# Side-chain changes in a minibinder for a DUF4410 protein

The surface this binder covers is made of loops and the beginning of a helix, where exposed aromatic and aliphatic side chains lie among polar and charged ones. It belongs to a DUF4410 domain-containing protein from Niveibacterium umoris, and the sequence shown may be one domain of that protein. The binder is a helical miniprotein of 71 residues.

Target: MLALASAACTMNPPPYATSFQNVQKIKKLQQPVKVGTFDLGSNELAKISLRANTMKPAQGSFADYVRGAAIAELQQGNKLATDGDNELIATVTENMLDSTGFETGHGRMAARFTLKRGSATSFNKTLTANVDWPSSFVGSIAIPNAVNAYPDLVEKLLGNLWSDPDFVNALK

Starting binder: SPDEGFEGPNLTPEEVQRAHEKTLELVRLMRELGYSDAQMRAALFKALEDGIFESMEAKANALRAELRRRQ

In silico complex, binder last:
């Protein structure tokens, strides 16, 4: 069925590729981490408007995208636990790509990360990330550039987590 | 109003790149003159109504002349 909204496409961010820099940070952690539930703090974060277009993840939610990225990096850094005392959970509280600028795009993500050790909370902090990318008045340049910036935003958020001194200390 | 840029008609890849370059020049000139984002949006869409490339060139020349008058 040809939908009337075919001119307003739904787009997906590219698959996350693990970051060499983040994996190096993970290798320095002293204990492995089990990854629990990641969720969105509100329904408004479930999609990102990019001018006349919408970006949604290919499967699940944007929180699942971040969770998958975290798992992949922990696994590549040999710090992913399937069982154990340290459980990482997160709530994404900001999830924004601003493609309205005609010269530069701006992205921001925030998530509350909690590390549980048994029933106790050993780390609980809201972390943020910001990225910029070249944008355009021309939508056929601006919109793909915004979509393609999303993995960089996730990479930066996770990098801030893996190198956070309180997070690192919680795993000693 | 919606935060939309130019989607345009069926442009070739070369025309897309040229439109990008021309509009980026206009944005930079308007920003140097103190235009707000809303003013820049209005000016760019007005230029498109008059013709995509020739009106943008004329607008760029007018903006350059204004910048020179302020120096």
């Amino acid at each position: 069925m040809l939908a009337l909204a075919s001119a307003a496409c739904t787009m997906n961010p590219p698959p996350y590729a693990t970051s060499f820099q983040n994996v190096q940070k993970i290798k320095k952690l002293q204990q492995p981490v089990k990854v629990g539930t990641f969720d969105l703090g509100s329904n408004e974060l479930a999609k990102i408007s990019l001018r006349a277009n919408t970006m949604k993840p290919a499967q699940g939610s944007f929180a699942d995208y971040v969770r998958g990225a975290a798992i992949a990096e922990l696994q590549q850094g040999n710090k992913l636990a399937t069982d154990g005392d340290n459980e990482l959970i997160a709530t994404v509280t900001e999830n924004m790509l601003d493609s309205t600028g005609f010269e530069t795009g701006h992205g921001r993500m925030a998530a509350r990360f909690t590390l549980k050790r048994g029933s106790a909370t050993s780390f609980n902090k809201t972390l943020t990330a910001n990225v910029d990318w070249p944008s355009s008045f021309v939508g056929s340049i601006a919109i793909p550039n915004a979509v393609n910036a999303y993995p960089d935003l996730v990479e930066k958020l996770l990098g801030n987590l893996w190198s956070d001194p309180d997070f690192v200390n919680a795993l000693k | 109003s919606p935060d939309e840029g130019f989607e345009g008609p069926n442009l070739t890849p070369e025309e897309v790149q040229r439109a990008h370059e021309k509009t980026l020049e206009l944005v930079r000139l308007m920003r140097e003159l103190g235009y707000s984002d809303a003013q820049m949006r209005a000016a760019l869409f007005k230029a498109l109504e008059d013709g995509i490339f020739e009106s943008m060139e004329a607008k760029a020349n007018a903006l350059r002349a204004e910048l020179r008058r302020r120096q």

All structures and outcomes here are computed, so each verdict reflects how a model rates a predicted interface and none comes from an experiment. Every design is made from, and compared with, the best one so far, called the working design.

## Design 1: V27R

What does V27R do in the binder's first helix?

Predicted affinity decreases sharply. Val27 rests against the target's Phe102, and with arginine there the model cannot place the binder reliably. A long, charged side chain is probably a poor substitute for a compact hydrophobic one beside an aromatic ring. The starting binder remains the working design.

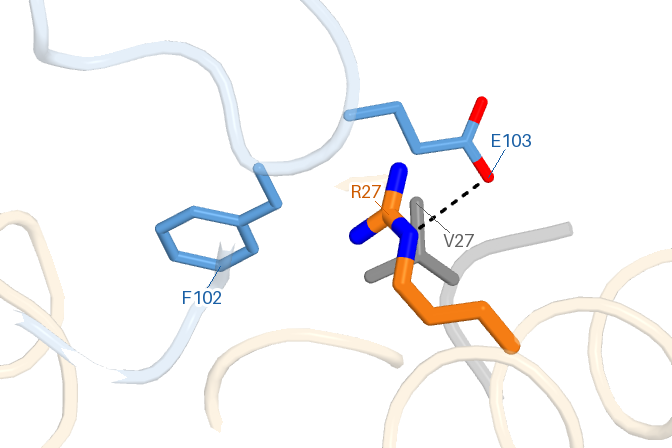
V27R near the target's Phe102 and Glu103, with the old side chain gray, the new one orange and target residues blue. Throughout, dashed lines are the polar contacts of just the one model drawn; a bond that most other predictions lack is treated as absent in the text.

## Design 2: F6Y/A19L

How does the binder fare with F6Y/A19L, in its N-terminal loop and first helix?

Predicted binding is stronger. Ala19 only grazes the target's Val138, whereas the longer Leu19 settles against it. Tyr6 keeps the backbone hydrogen bonds that Phe6 makes with the target's Phe137 and Gly139, and still lies against Phe137, but gives up the contact with Val138. Better hydrophobic cover of Val138 may explain the gain, though neither change is tested alone. Both enter the working design.

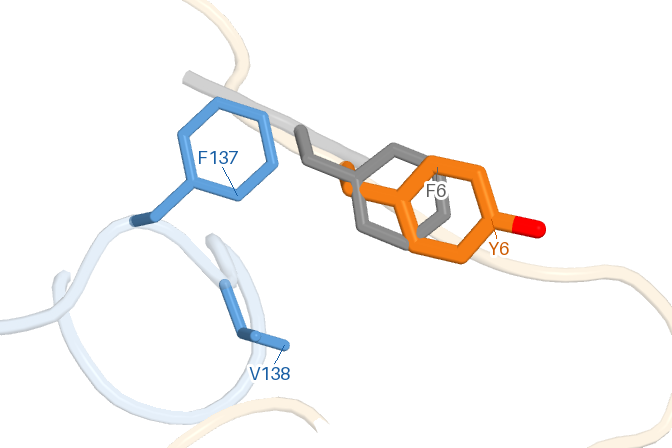
F6Y beside the target's Phe137 and Val138.

## Design 3: R28M

What follows from R28M in the first helix?

The result is a large predicted loss. Arg28 lies along the target's Glu103 and forms a salt bridge with it; the methionine variant has no dependable bound structure. Methionine offers a long, flexible chain but no charge, which suggests that the ion pair matters. Arg28 stays.

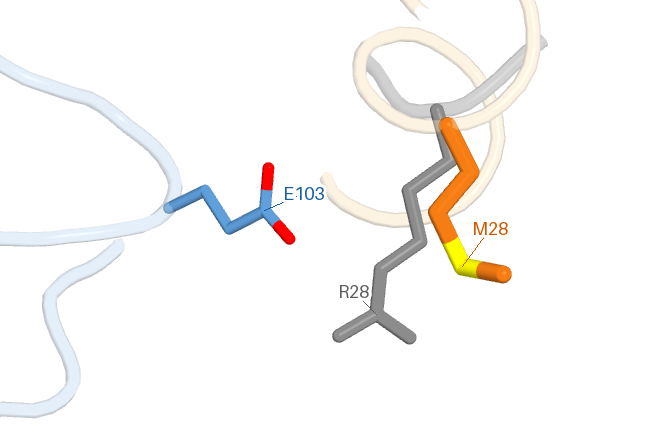
R28M next to the target's Glu103.

## Design 4: E4D

What is the effect of E4D in the N-terminal loop?

Predicted affinity is essentially unchanged. Glu4 brushes the target's Arg51 and Ala52, while the shorter Asp4 sits more firmly against Arg51. Both offer a negative charge near that arginine, which may be why they perform alike. The working design keeps Glu4.

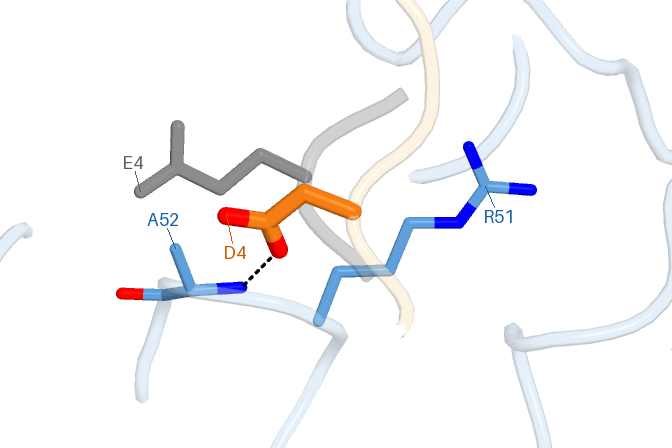
E4D near the target's Arg51 and Ala52.

## Design 5: D3Y/E4L

How does the same loop respond to D3Y/E4L?

Predicted binding is much weaker. In the working design Asp3 has no lasting contact with the target, and Glu4 only skims Arg51 and Ala52. With both replaced, the binder's placement becomes uncertain. Losing negative charge near Arg51 could be responsible, as could the added hydrophobic bulk, and the two changes cannot be separated. Neither is kept.

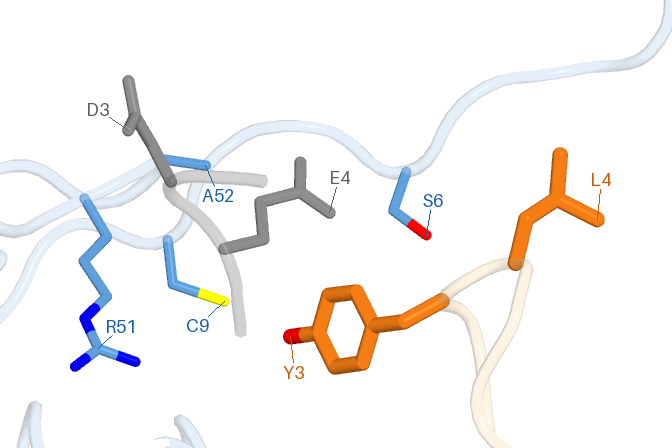
D3Y/E4L overlaid on the working design's pose, near the target's Ser6, Cys9, Arg51 and Ala52.

## Design 6: L24F

What happens with L24F in the first helix?

Predicted affinity falls steeply. Leu24 lies against the target's Glu103, one helical turn from the binder's Arg28. With phenylalanine the model finds no convincing complex. The residue is still hydrophobic, so the trouble may be the size and shape of its rigid ring. The change is dropped.

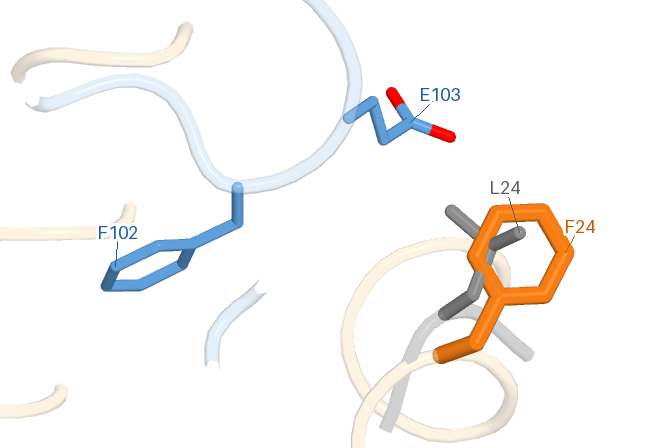
L24F beside the target's Phe102 and Glu103.

## Design 7: L24R

And what does L24R do at that position?

This too is a large predicted loss. Arginine might seem a natural partner for the target's Glu103, which Leu24 touches, yet no trustworthy bound arrangement emerges. Both replacements are larger than leucine, so the site appears to suit a medium-sized aliphatic residue. Leu24 remains.

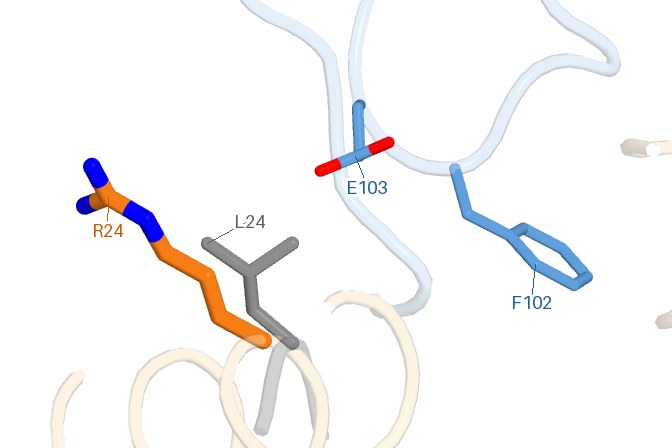
L24R beside the target's Phe102 and Glu103.

## Design 8: E4W

How does E4W in the N-terminal loop affect the binder?

Predicted binding weakens greatly. Glu4 makes only glancing contact with the target's Arg51 and Ala52, but with tryptophan the whole binding mode is in doubt. Aspartate is tolerated here, while both designs with a hydrophobic residue at position 4 fare badly, hinting that the site prefers an acidic side chain. Glu4 is retained.

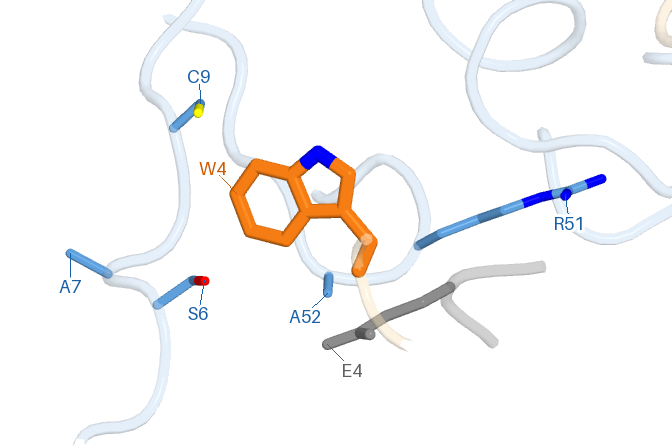
E4W overlaid on the working design's pose, with the target's Arg51, Ala52 and nearby Ser6, Ala7 and Cys9.

## Design 9: R31L

What comes of R31L, farther along the first helix?

Predicted affinity decreases markedly. Like Arg28, the binder's Arg31 forms a salt bridge with the target's Glu103. Leucine cannot supply that interaction, and the model no longer docks the binder with any certainty. The two arginines seem to work together, with neither able to cover for the other. Arg31 stays.

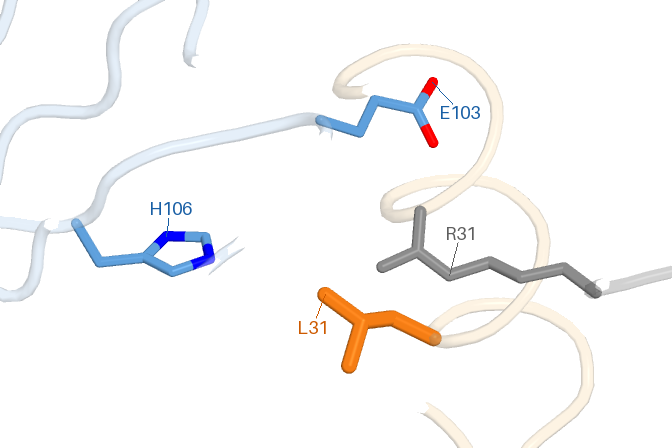
R31L overlaid on the working design's pose, near the target's Glu103 and His106.

## Design 10: H20I/R28H

What is the outcome of H20I/R28H, both in the first helix?

Predicted binding is far weaker. His20 hydrogen-bonds to the target's Ser136 and nestles against both Ser136 and Ile141, while Arg28 pairs with Glu103. The variant yields no reliable complex. Isoleucine has no side-chain group for hydrogen bonding, and histidine is shorter than arginine and usually uncharged, so either change could be to blame. Both are discarded.

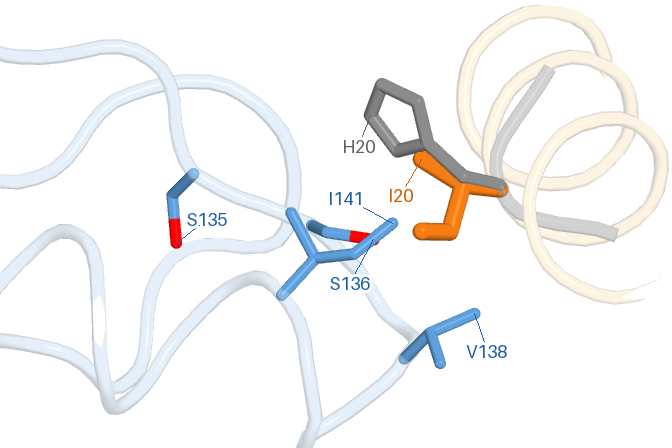
H20I overlaid on the working design's pose, among the target's Ser135, Ser136, Val138 and Ile141.

## Design 11: V27S

How does V27S in the first helix turn out?

It brings a large predicted loss. Ser27 touches the target's Glu103 instead of Phe102, and the binder's Arg28 gains a hydrogen bond to Glu103 involving the backbone. These additions apparently cannot replace valine's contact with the ring. Taken with V27R, this points to a need for a nonpolar side chain here. Val27 is kept.

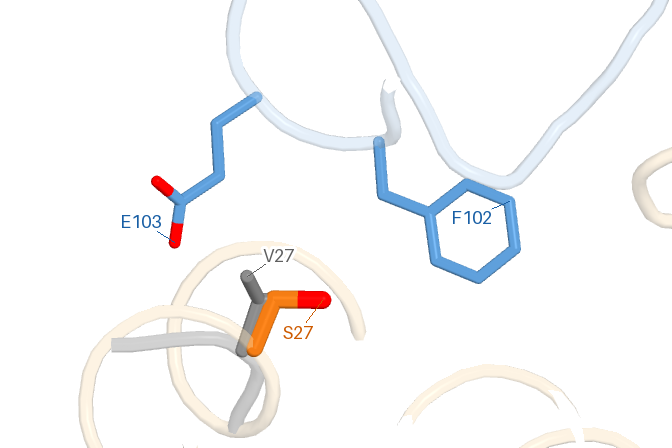
V27S near the target's Phe102 and Glu103.

## Design 12: K22L

What does K22L, also in the first helix, do to the design?

Predicted affinity increases. Neither Lys22 nor Leu22 holds a contact with the target, so the interface does not explain the gain. Leucine favors helices and might steady the binder's own fold, but that is conjecture. Leu22 joins Tyr6 and Leu19 in the working design.

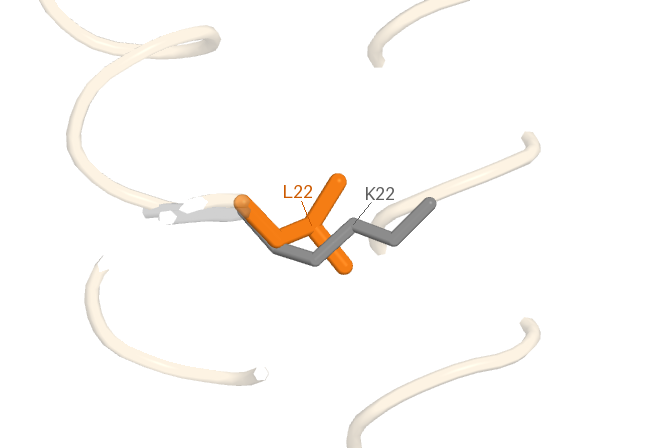
K22L, with no target residue close enough to be drawn.

## Design 13: Q17I/F45L

What results from Q17I/F45L, in the first and second helices?

Predicted binding is weaker. Gln17 lightly touches the target's Ile141, a contact that Ile17 does not maintain. Phe45 sits against the target's Phe137, which Leu45 hardly reaches. Elsewhere, the binder's Glu7 gains a salt bridge with Arg51, while Arg28 loses its close packing with Glu103. Thinner cover of Phe137 is a plausible cause, but this pair cannot establish it. Neither change is carried forward.

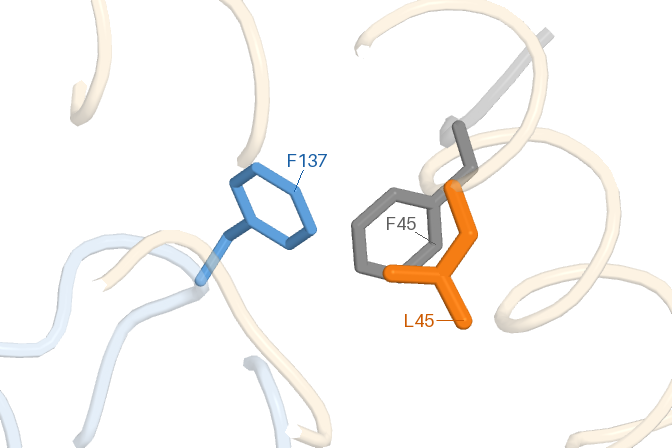
F45L beside the target's Phe137.

## Design 14: H20N

What is the effect of H20N in the first helix?

Predicted affinity decreases. Asn20 preserves the hydrogen bond to the target's Ser136 and the contact with Ile141, but lacks histidine's snug fit against Ser136. The binder's Arg28 also packs less closely with Glu103. The hydrogen bond alone seems insufficient, and the ring's shape probably contributes. His20 stays.

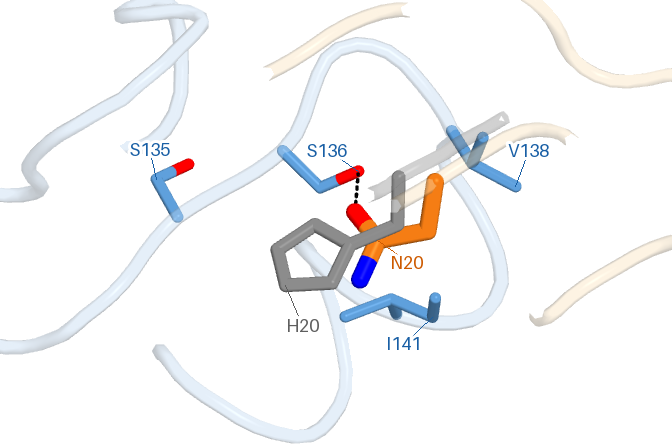
H20N among the target's Ser135, Ser136, Val138 and Ile141.

## Design 15: F45L

How does F45L in the second helix fare by itself?

The outcome is a predicted loss. Leu45 still meets the target's Phe137 in this design, as Phe45 does, so the mere presence of a contact does not explain the difference. An aromatic ring likely offers Phe137 a broader surface than leucine can. This change alone is enough to weaken predicted binding, and Phe45 is retained.

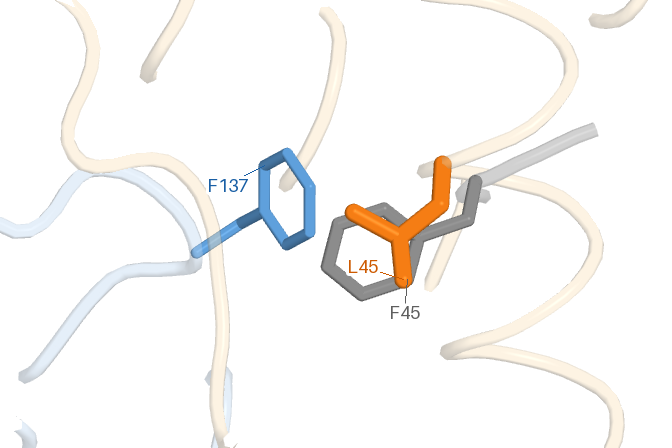
F45L next to the target's Phe137.

## Design 16: S55G

What happens with S55G in the third helix?

Predicted binding is stronger. Position 55 makes no persistent contact with the target as either serine or glycine, but the neighboring Met56 now leans against the target's Phe137. Glycine's greater backbone freedom may let the methionine swing in and add to the hydrophobic shell around that ring. Gly55 becomes part of the working design.

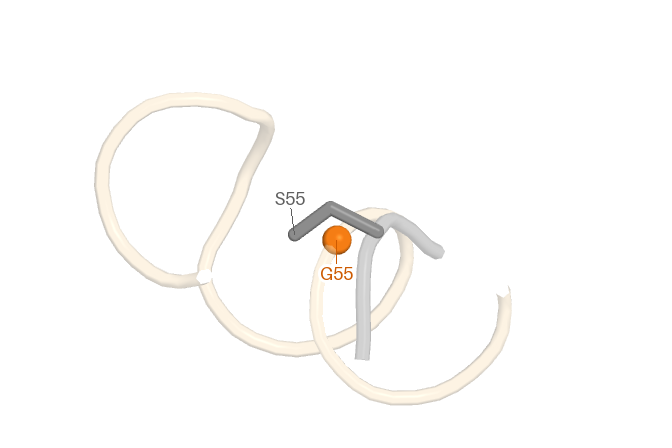
S55G, with the earlier binder overlaid on the new pose and no target residue near enough to be drawn.

## Design 17: G5T

What does G5T do in the N-terminal loop?

It gives a predicted gain. Gly5 makes only faint contact with the target's Arg51, Phe102 and Phe137, whereas Thr5 lies against Arg51 and hydrogen-bonds to it. The binder's Asp3 now meets Arg51 too, and Glu7 rests on Gly139 and hydrogen-bonds with the backbone of Ser140. Tyr6 loses its backbone hydrogen bond to Phe137. Threonine's hydroxyl and more restricted backbone may seat the loop well enough to outweigh that loss. Thr5 is kept.

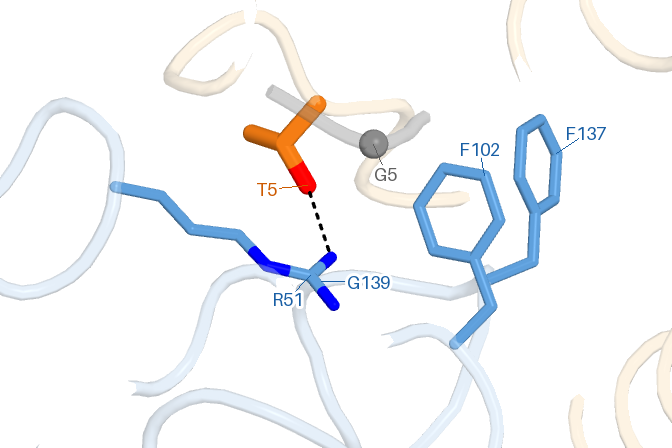
G5T with the target's Arg51, Phe102, Phe137 and Gly139.

## What this target wants from a binder

The best design overall carries G5T/F6Y/A19L/K22L/S55G. Its predicted binding is much stronger than that of the starting binder, and its interface is modelled with confidence.

Final binder: SPDETYEGPNLTPEEVQRLHELTLELVRLMRELGYSDAQMRAALFKALEDGIFEGMEAKANALRAELRRRQ

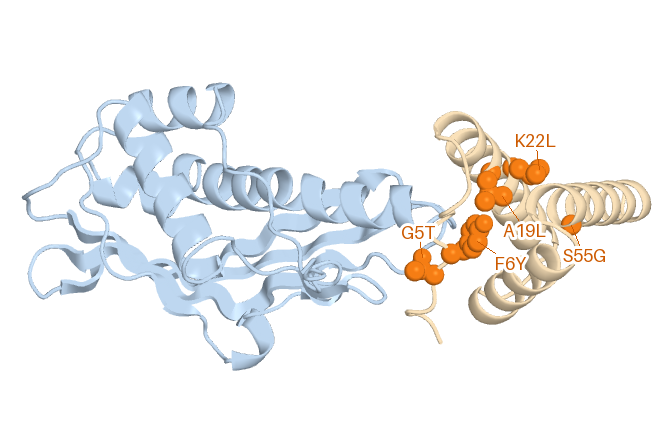
The whole final complex, with the target pale blue, the binder pale orange and side chains that differ from the start as orange spheres.

The predictions favor hydrophobic cover for the target's two exposed phenylalanines. Phe137 is surrounded by the binder's Tyr6, Thr23, Leu44, Phe45, Leu48 and Met56, with an aromatic ring preferred to leucine at position 45. Phe102 meets Val27, Arg41 and Leu44, and position 27 does best compact and nonpolar. Nearby, the binder's Leu19 covers Val138 and its Val16 touches Ile141.

At the target's polar sites, the predictions favor closely matched partners: arginines at binder positions 28 and 31 for Glu103, with leucine at 24 alongside, and histidine at 20 for Ser136 and Ile141. In the N-terminal loop they favor an acidic residue at 4 and threonine at 5 near Arg51, while Tyr6 and Glu7 hydrogen-bond to the target's backbone at Gly139 and Ser140. Leu22 and Gly55 also improve predicted binding without steadily touching the target themselves.

The predictions argue against removing either arginine that pairs with Glu103, enlarging position 24, making position 27 polar or charged, shrinking the side chains at 20 or 45, and putting bulky hydrophobic residues at position 4.